Interviewer: The site on this hemerythrin HHE cation binding domain-containing protein from Burkholderiaceae mixes charged side chains, hydrophobic helix surface and exposed loop backbone. How can a minibinder satisfy all three?

The target sequence is MSLTTILKGEHQEIFRLLEACRDLGLTDAGRAKLKEAKALVMAHLAREDRSLYPQMQQHAVTKDLATSYASEMKGISQEVLTFFDSLERGKTGMDFARQMGAAIVHLRQRMTREEIRLYPAFDQHCA

The starting binder is SESELERMKKILEKQFGFLPQEVKDKIIKVFDKAEKGEPFGEEDGKVIKEVLSYFSEAEADNLHFHVVMHFPNLAPLFEKELEKWLKRRQ

Structure prediction before any mutation:
């Protein structure tokens, strides 16, 4: 199974878990599901950092694209992980739900762009 | 695919089943307006206030979460009533 096939599969599972969280709400079941989503997001980002970006950054054709995506994804990753950490500590309130909604939308937009541009460039030049 | 209103009806039954049925019926009408994009009036705020009167803070936060996720256009009105309700409890 190719690296980008694995990465796309992780995207699908991440969003499956986030949809379950959305429907379960701020309950023990929802928090447990969100913890599961956090673990998968962390493992996914580590796989990209270990296996995707270093190879793309070694090729002149993909170097600038990879640097741009890695920089943007690092910022998104910190925002999302900070959000997961605050939820795990039991933080709630009116800003929390909006932050979660924004994080989910932001992550979805980014992962879609990875599948449309970043991963095809990897497959074409690095695989 | 299931509408946001149908998802919220299931959530009400599963997680807020303790609410009297007439109260559930009132808030479902508010969610229906939200799904259709209809404007909210004073009466919708009164329904939200009534619903909150049955809740702990955890239950109120949970319903607020679902409102933000499923009916973002309703969230400002819900949050206005929630803020008033939290102040009265302090």
């Amino acid at each position: 199974m190719s690296l980008t096939t694995i990465l796309k599969g992780e995207h699908q599972e991440i969003f499956r878990l986030l949809e379950a969280c959305r429907d379960l709400g701020l309950t023990d079941a929802g928090r447990a599901k969100l913890k599961e989503a956090k673990a998968l997001v962390m493992a996914h980002l580590a796989r990209e950092d270990r296996s995707l970006y270093p190879q793309m950054q070694q090729h002149a054709v993909t170097k600038d694209l990879a640097t741009s995506y890695a920089s943007e994804m690092k910022g998104i990753s910190q925002e999302v992980l900070t959000f997961f950490d605050s939820l795990e500590r039991g933080k709630t309130g009116m800003d929390f739900a909006r932050q979660m909604g924004a994080a989910i939308v932001h992550l979805r937009q980014r992962m879609t762009r990875e599948e449309i541009r970043l991963y095809p460039a990897f497959d074409q030049h690095c695989a | 695919s299931e509408s946001e209103l149908e998802r919220m009806k299931k959530i009400l039954e599963k997680q807020f089943g303790f609410l009297p049925q007439e109260v559930k019926d009132k808030i479902i009408k508010v969610f229906d307006k939200a799904e259709k994009g209809e404007p909210f009036g004073e009466e919708d705020g009164k329904v939200i206030k009534e619903v909150l009167s049955y809740f702990s803070e955890a239950e109120a936060d949970n319903l607020h979460f679902h409102v933000v996720m499923h009916f973002p256009n309703l969230a400002p009105l819900f949050e206005k009533e929630l803020e008033k309700w939290l102040k009265r409890r302090q």

Designer: It has to cover the nonpolar surface while leaving polar groups with partners. All structures and binding outcomes here come from a model, and none is measured. Each step edits the best design so far and is compared with it.

Interviewer: What does p.Met69Tyr/p.Glu79Lys do, in binder helices 4 and 5?

Designer: The pair is predicted to bind more weakly and is dropped. Met69 lay against the target's Arg22, Ala97 and Met100, and Glu79 formed a salt bridge with target Arg98. The variant has no reliable pose. Tyrosine's bulk or lysine's reversed charge could be responsible.

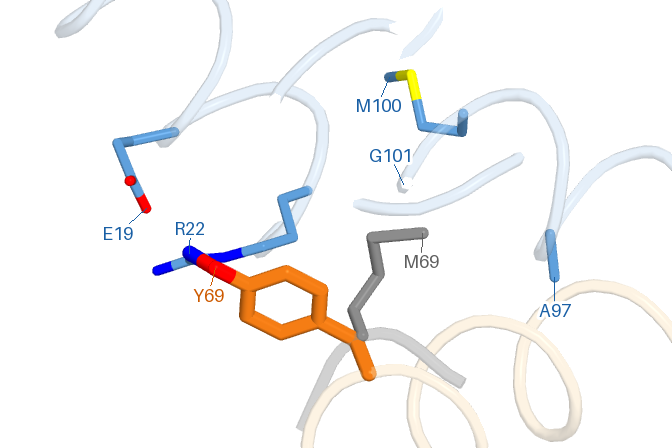
The p.Met69Tyr site, with the old side chain gray, the new one orange and target residues, including Arg22, Ala97 and Met100, blue. Each close-up shows one of several predicted models, with close polar atoms joined by dashes; the discussion ignores those that don't recur across predictions.

Interviewer: And p.Asn62Pro, in helix 4?

Designer: A predicted loss, so asparagine stays. It hydrogen-bonded to the backbone of target Leu26, and the model cannot place the variant confidently. Proline cannot donate a hydrogen bond and may also distort the helix.

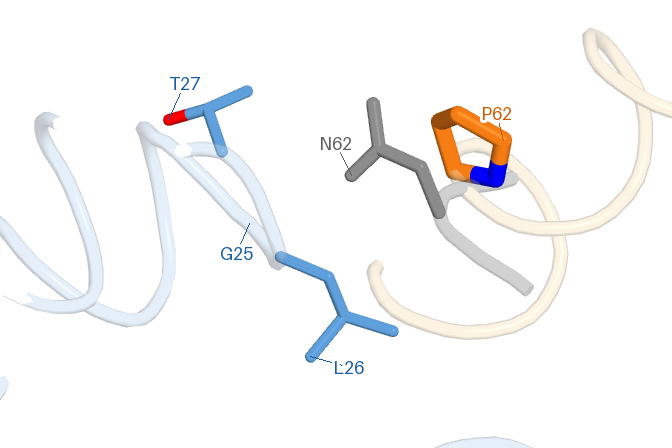
The p.Asn62Pro site with target Gly25, Leu26 and Thr27.

Interviewer: What about p.Glu83Leu, in helix 5?

Designer: Predicted binding is about the same, and glutamate stays. Both residues rest against target Met94, so glutamate's carbon stem may supply enough contact.

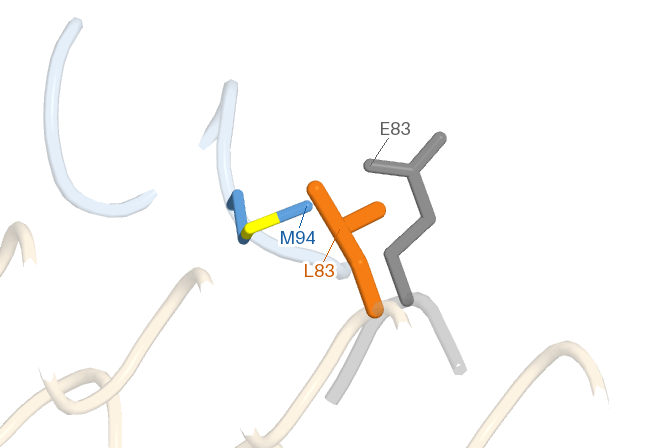
The p.Glu83Leu site with target Met94.

Interviewer: How does p.Gln15Lys fare, in helix 1?

Designer: It is expected to hurt and is discarded. Gln15 hydrogen-bonded to the backbone of target Leu24, whereas the variant lacks a dependable pose. A neutral amide probably suits that backbone better than a longer, charged side chain.

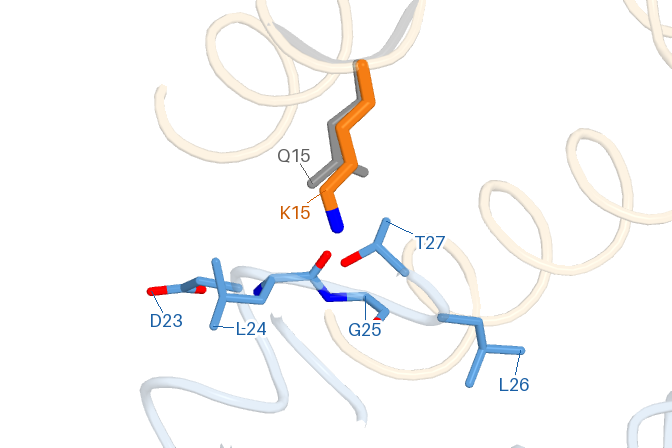
The p.Gln15Lys variant laid onto the earlier design's pose, with target Asp23, Leu24 and Gly25.

Interviewer: And p.His64Phe, in helix 4?

Designer: The prediction hardly moves, so histidine remains. Phenylalanine keeps the contact with target Met94 and adds Ala97, without evident benefit.

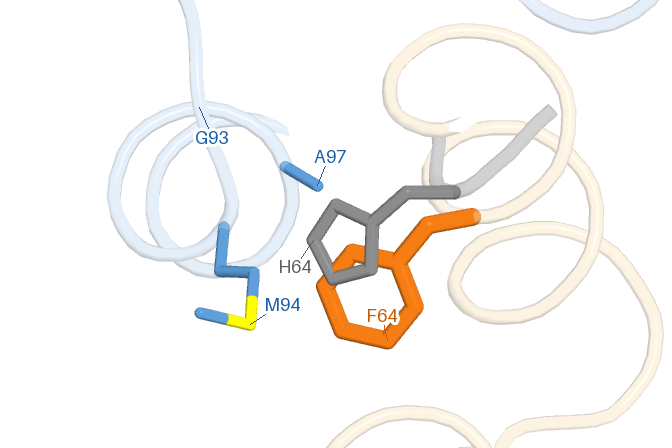
The p.His64Phe site with target Met94 and Ala97.

Interviewer: What happens with p.His70Thr, further along that helix?

Designer: It is predicted to bind more tightly and becomes the best design so far. His70 pressed against target Arg22 and hydrogen-bonded to it, while threonine only grazes it. Binder Arg7 now lies against Arg22 but loses its salt bridge to target Glu19. The smaller residue may let Arg22 settle more comfortably.

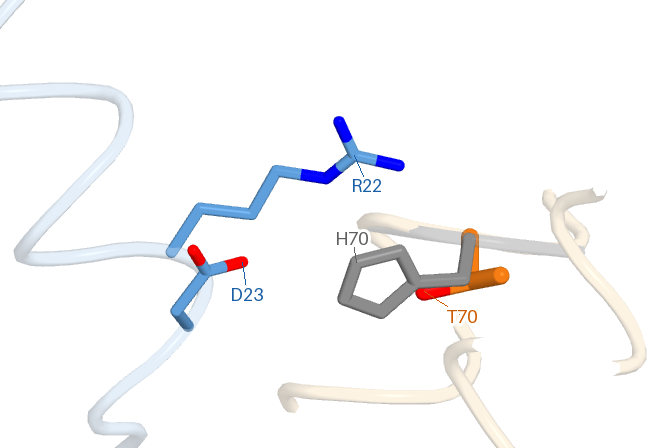
The p.His70Thr site with target Arg22 and Asp23.

Interviewer: What of p.Asp61Ile, also in helix 4?

Designer: By the model, it is less likely to bind, so aspartate stays. Asp61 brushed target Leu26, and isoleucine sits against Gly93 instead. Those contacts do not explain the loss.

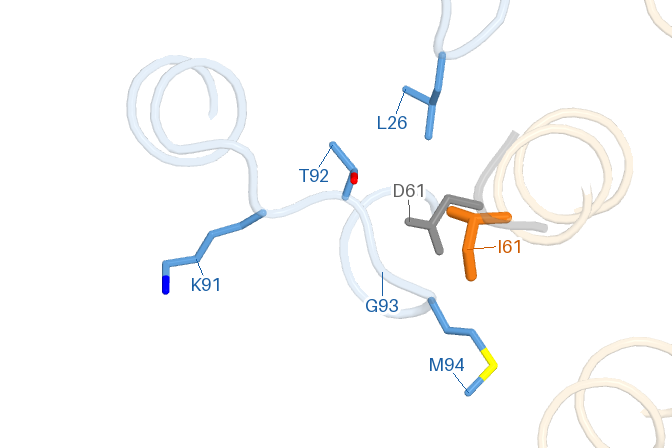
The p.Asp61Ile site with target Leu26, Gly93 and Met94.

Interviewer: And p.Val67Ile, in the same helix?

Designer: A large predicted loss, and it is rejected. Val67 had no lasting target contact, yet the variant's placement becomes uncertain. The extra carbon might disturb the binder's own packing.

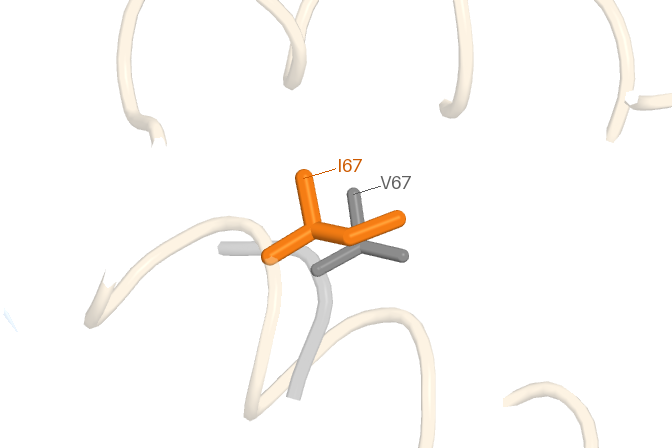
The p.Val67Ile site, with no target residue close enough to draw.

Interviewer: How about p.Ile27Phe/p.His66Leu, in helices 2 and 4?

Designer: Together they are expected to hurt badly, and neither is kept. Ile27 made no steady target contact, while His66 skimmed the target from Arg22 to Gly25. No reliable pose emerges, and this step cannot separate the two edits.

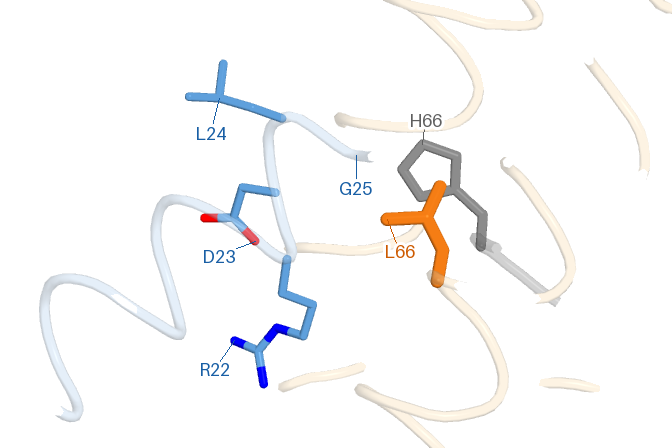
The p.His66Leu site with target Arg22, Asp23, Leu24 and Gly25.

Interviewer: What does p.Val68Ile do, in helix 4?

Designer: It is predicted to bind much more tightly and joins Thr70 in the best design so far. Valine touched target Ala97, and isoleucine reaches Arg98 too, plausibly filling space beside that arginine's carbon stem. Elsewhere, binder Arg7 regains its salt bridge to target Glu19, and binder Asp61 meets target Gly93 and hydrogen-bonds to its backbone.

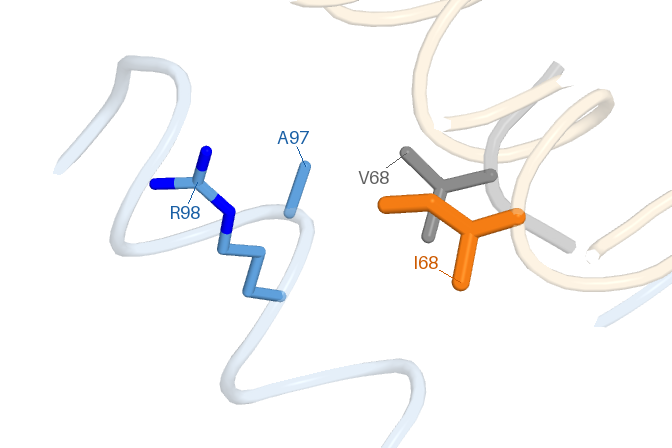
The p.Val68Ile site with target Ala97 and Arg98.

Interviewer: And p.Glu4Asn/p.Met69Gln, in helices 1 and 4?

Designer: The pair is much less likely to bind, by the model, and is dropped. Position 4 loses its salt bridge to target Arg22. Met69 by now touched target Arg22, Gly101 and Ile104 and formed a backbone hydrogen bond with Arg22, but glutamine keeps only the packing against Arg22. Binder His64 and Phe65 also lose target Ala97 and Ile104, respectively. Either edit could matter.

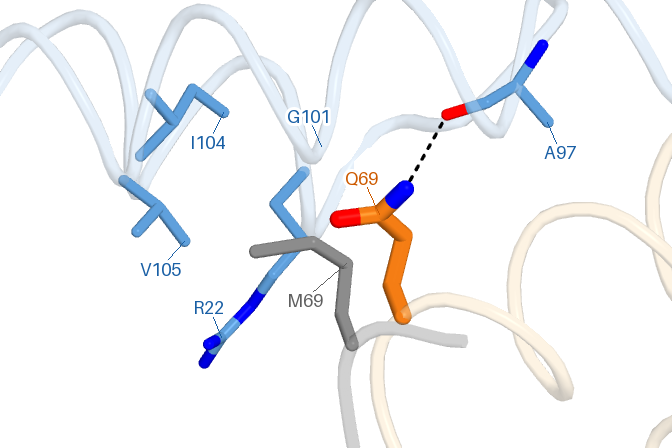
The p.Met69Gln site with target Arg22, Gly101 and Ile104.

Interviewer: What about p.Ser1Met/p.Thr70His, at the amino terminus and in helix 4?

Designer: A large predicted loss, so both are discarded. Neither residue at position 1 holds a target contact. His70 again hydrogen-bonds to target Arg22, and binder His66 bonds to its backbone, but binder Arg7 no longer rests against it. Histidine at 70 is the likelier cause, given the earlier gain from replacing it. Added hydrogen bonds need not improve a design.

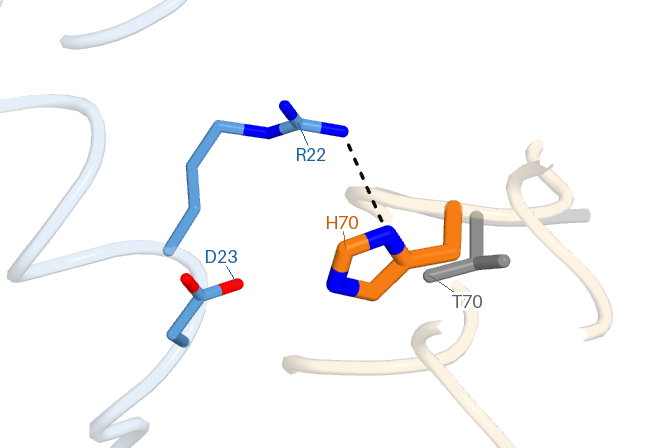
The p.Thr70His site with target Arg22 and Asp23.

Interviewer: And p.Glu4Asn alone?

Designer: Predicted binding is essentially unchanged, and Glu4 stays. The salt bridge to target Arg22 disappears and seems dispensable. That points to p.Met69Gln in the earlier pair, probably because a polar amide suits the surface at target Ile104 poorly.

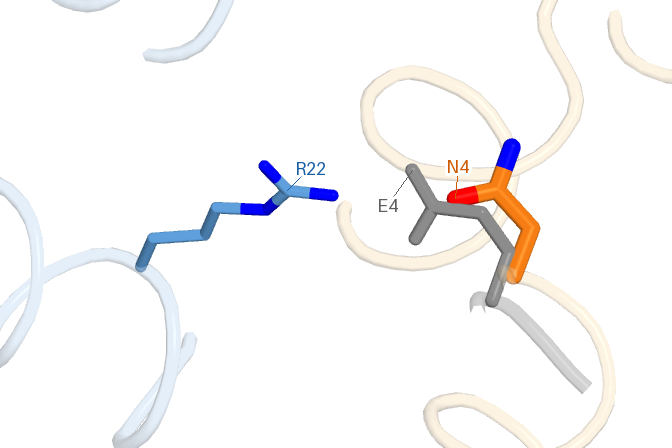
The p.Glu4Asn site with target Arg22.

Interviewer: How does p.His66Val fare, in helix 4?

Designer: It is expected to hurt greatly and is rejected. Histidine only brushed target Arg22 through Gly25, yet with valine the model finds no convincing pose. This polar stretch may disfavor a hydrophobic neighbor, which would also fit the leucine variant.

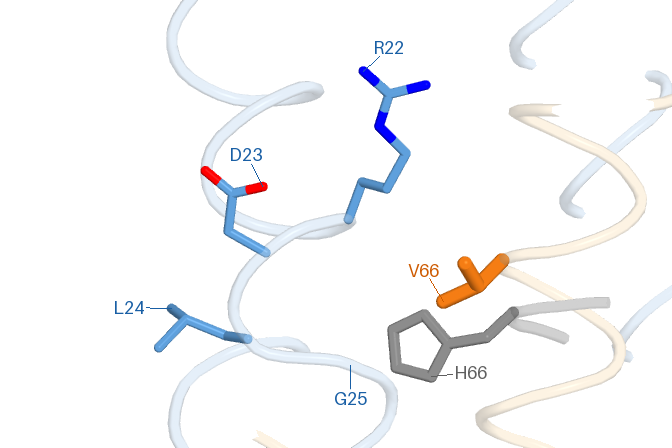
The p.His66Val site with target Arg22, Asp23, Leu24 and Gly25.

Interviewer: And p.Met69Phe?

Designer: It is predicted to bind far more weakly, so methionine stays. Met69 fitted among target Arg22, Gly101 and Ile104, but the variant has no trustworthy pose. Taken with tyrosine and glutamine, this suggests the space needs a side chain both flexible and nonpolar.

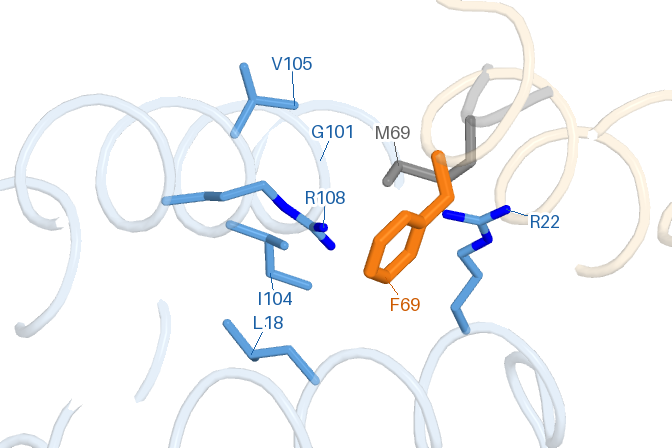
The p.Met69Phe site with target Arg22, Gly101 and Ile104.

Interviewer: What about p.Ile27Leu, in helix 2?

Designer: The predicted outcome is level, and isoleucine remains. Neither residue steadily touches the target. Tolerating this similar side chain says little about the earlier, bulkier phenylalanine.

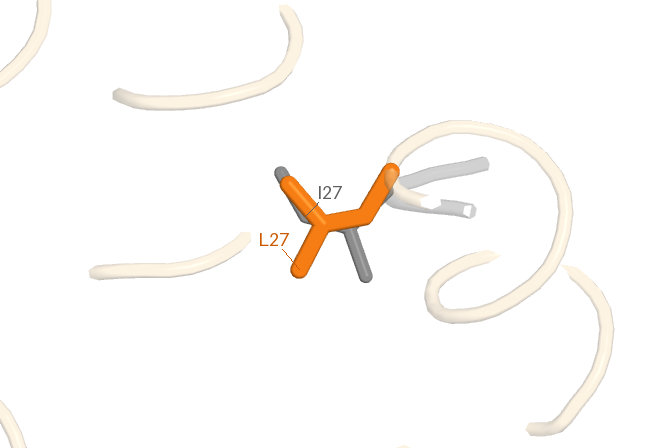
The p.Ile27Leu site, with no target residue close enough to draw.

Interviewer: What does p.Arg7Ala do, in helix 1?

Designer: It brings a large predicted loss and is dropped. Arg7 formed salt bridges with target Glu19 and Asp23 and lay against Arg22 despite their like charges. With alanine, the pose is uncertain. The acidic pair probably needs a long, positive partner.

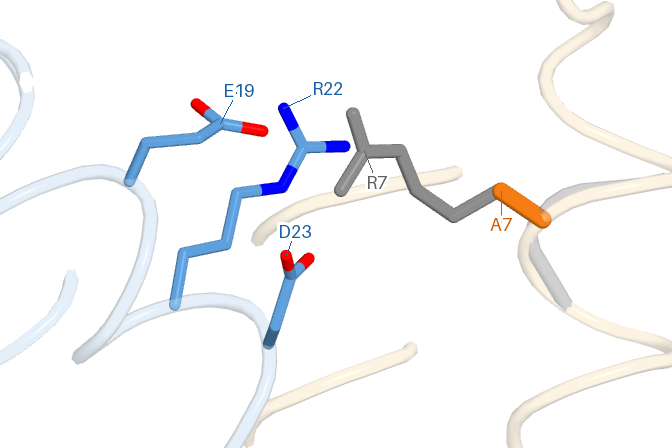
The p.Arg7Ala variant laid onto the earlier design's pose, with target Glu19, Arg22 and Asp23.

Interviewer: And p.Pro39Glu, in a binder loop?

Designer: It makes little predicted difference, so proline stays. Neither residue keeps a contact with the target.

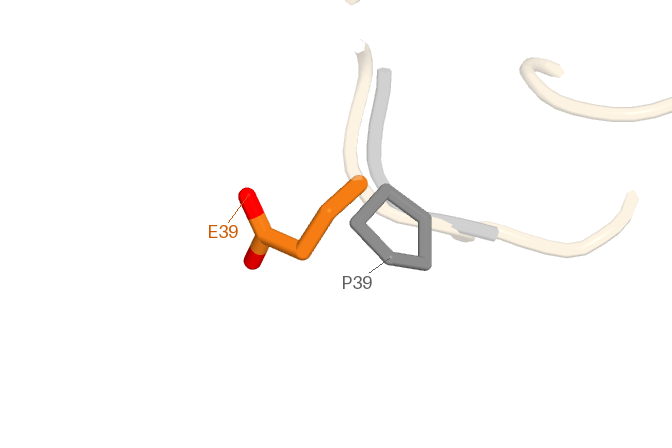
The p.Pro39Glu site, with no target residue close enough to draw.

Interviewer: What happens with p.Glu59Gln/p.Asp61Ile, in helix 4?

Designer: The pair is more likely to bind, by the model, and both edits are kept. Position 59 has no steady target contact either way. Isoleucine gives up aspartate's hydrogen bond to target Gly93 but lies against both Gly93 and Met94, while binder His64 loses target Ala97. Since p.Asp61Ile alone was expected to hurt earlier, the gain may depend on Gln59, on Ile68 now being present, or on both.

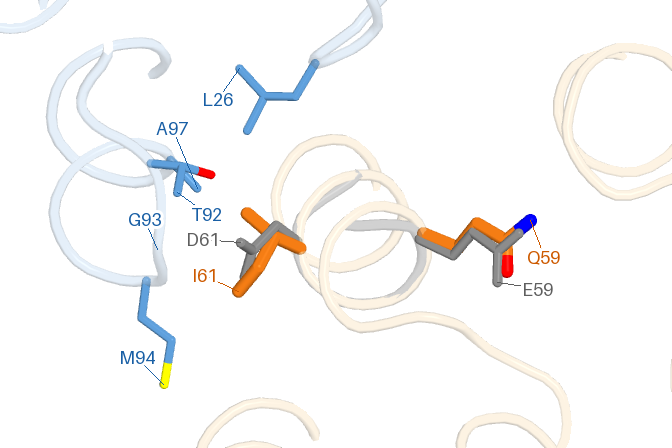
The p.Glu59Gln/p.Asp61Ile region with target Leu26, Gly93 and Met94.

Interviewer: Which design is best overall?

Designer: The one carrying p.Glu59Gln/p.Asp61Ile/p.Val68Ile/p.His70Thr. It is predicted to bind much more tightly than the start, with a confidently modelled interface.

Its sequence is SESELERMKKILEKQFGFLPQEVKDKIIKVFDKAEKGEPFGEEDGKVIKEVLSYFSEAQAINLHFHVIMTFPNLAPLFEKELEKWLKRRQ

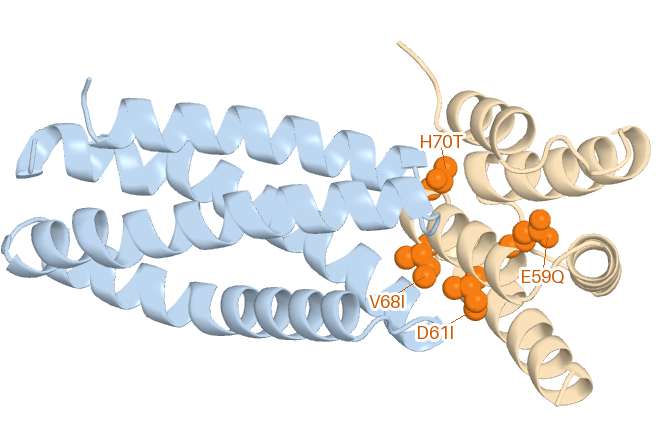
The whole final complex, with the target pale blue, the binder pale orange and side chains that differ from the start as orange spheres.

Interviewer: So what does this target want from a binder?

Designer: The predictions favor a closely fitted hydrophobic center on binder helix 4: isoleucine at 68 against target Ala97 and Arg98, and flexible methionine at 69 against Arg22, Gly101 and Ile104. Binder Phe65, never varied, covers target Leu26 and Met100. Ile61, His64 and helix 5 surround target Met94, though Ile61 is favored only alongside the other kept edits.

At the polar edge, they favor binder Arg7 for target Glu19 and Asp23, the amides of binder Gln15 and Asn62 for the loop backbone, histidine at 66 and a small threonine at 70. They argue against rings or glutamine at 69, histidine at 70, aliphatic residues at 66, lysine at 15, proline at 62, alanine at 7 and extra bulk at 67.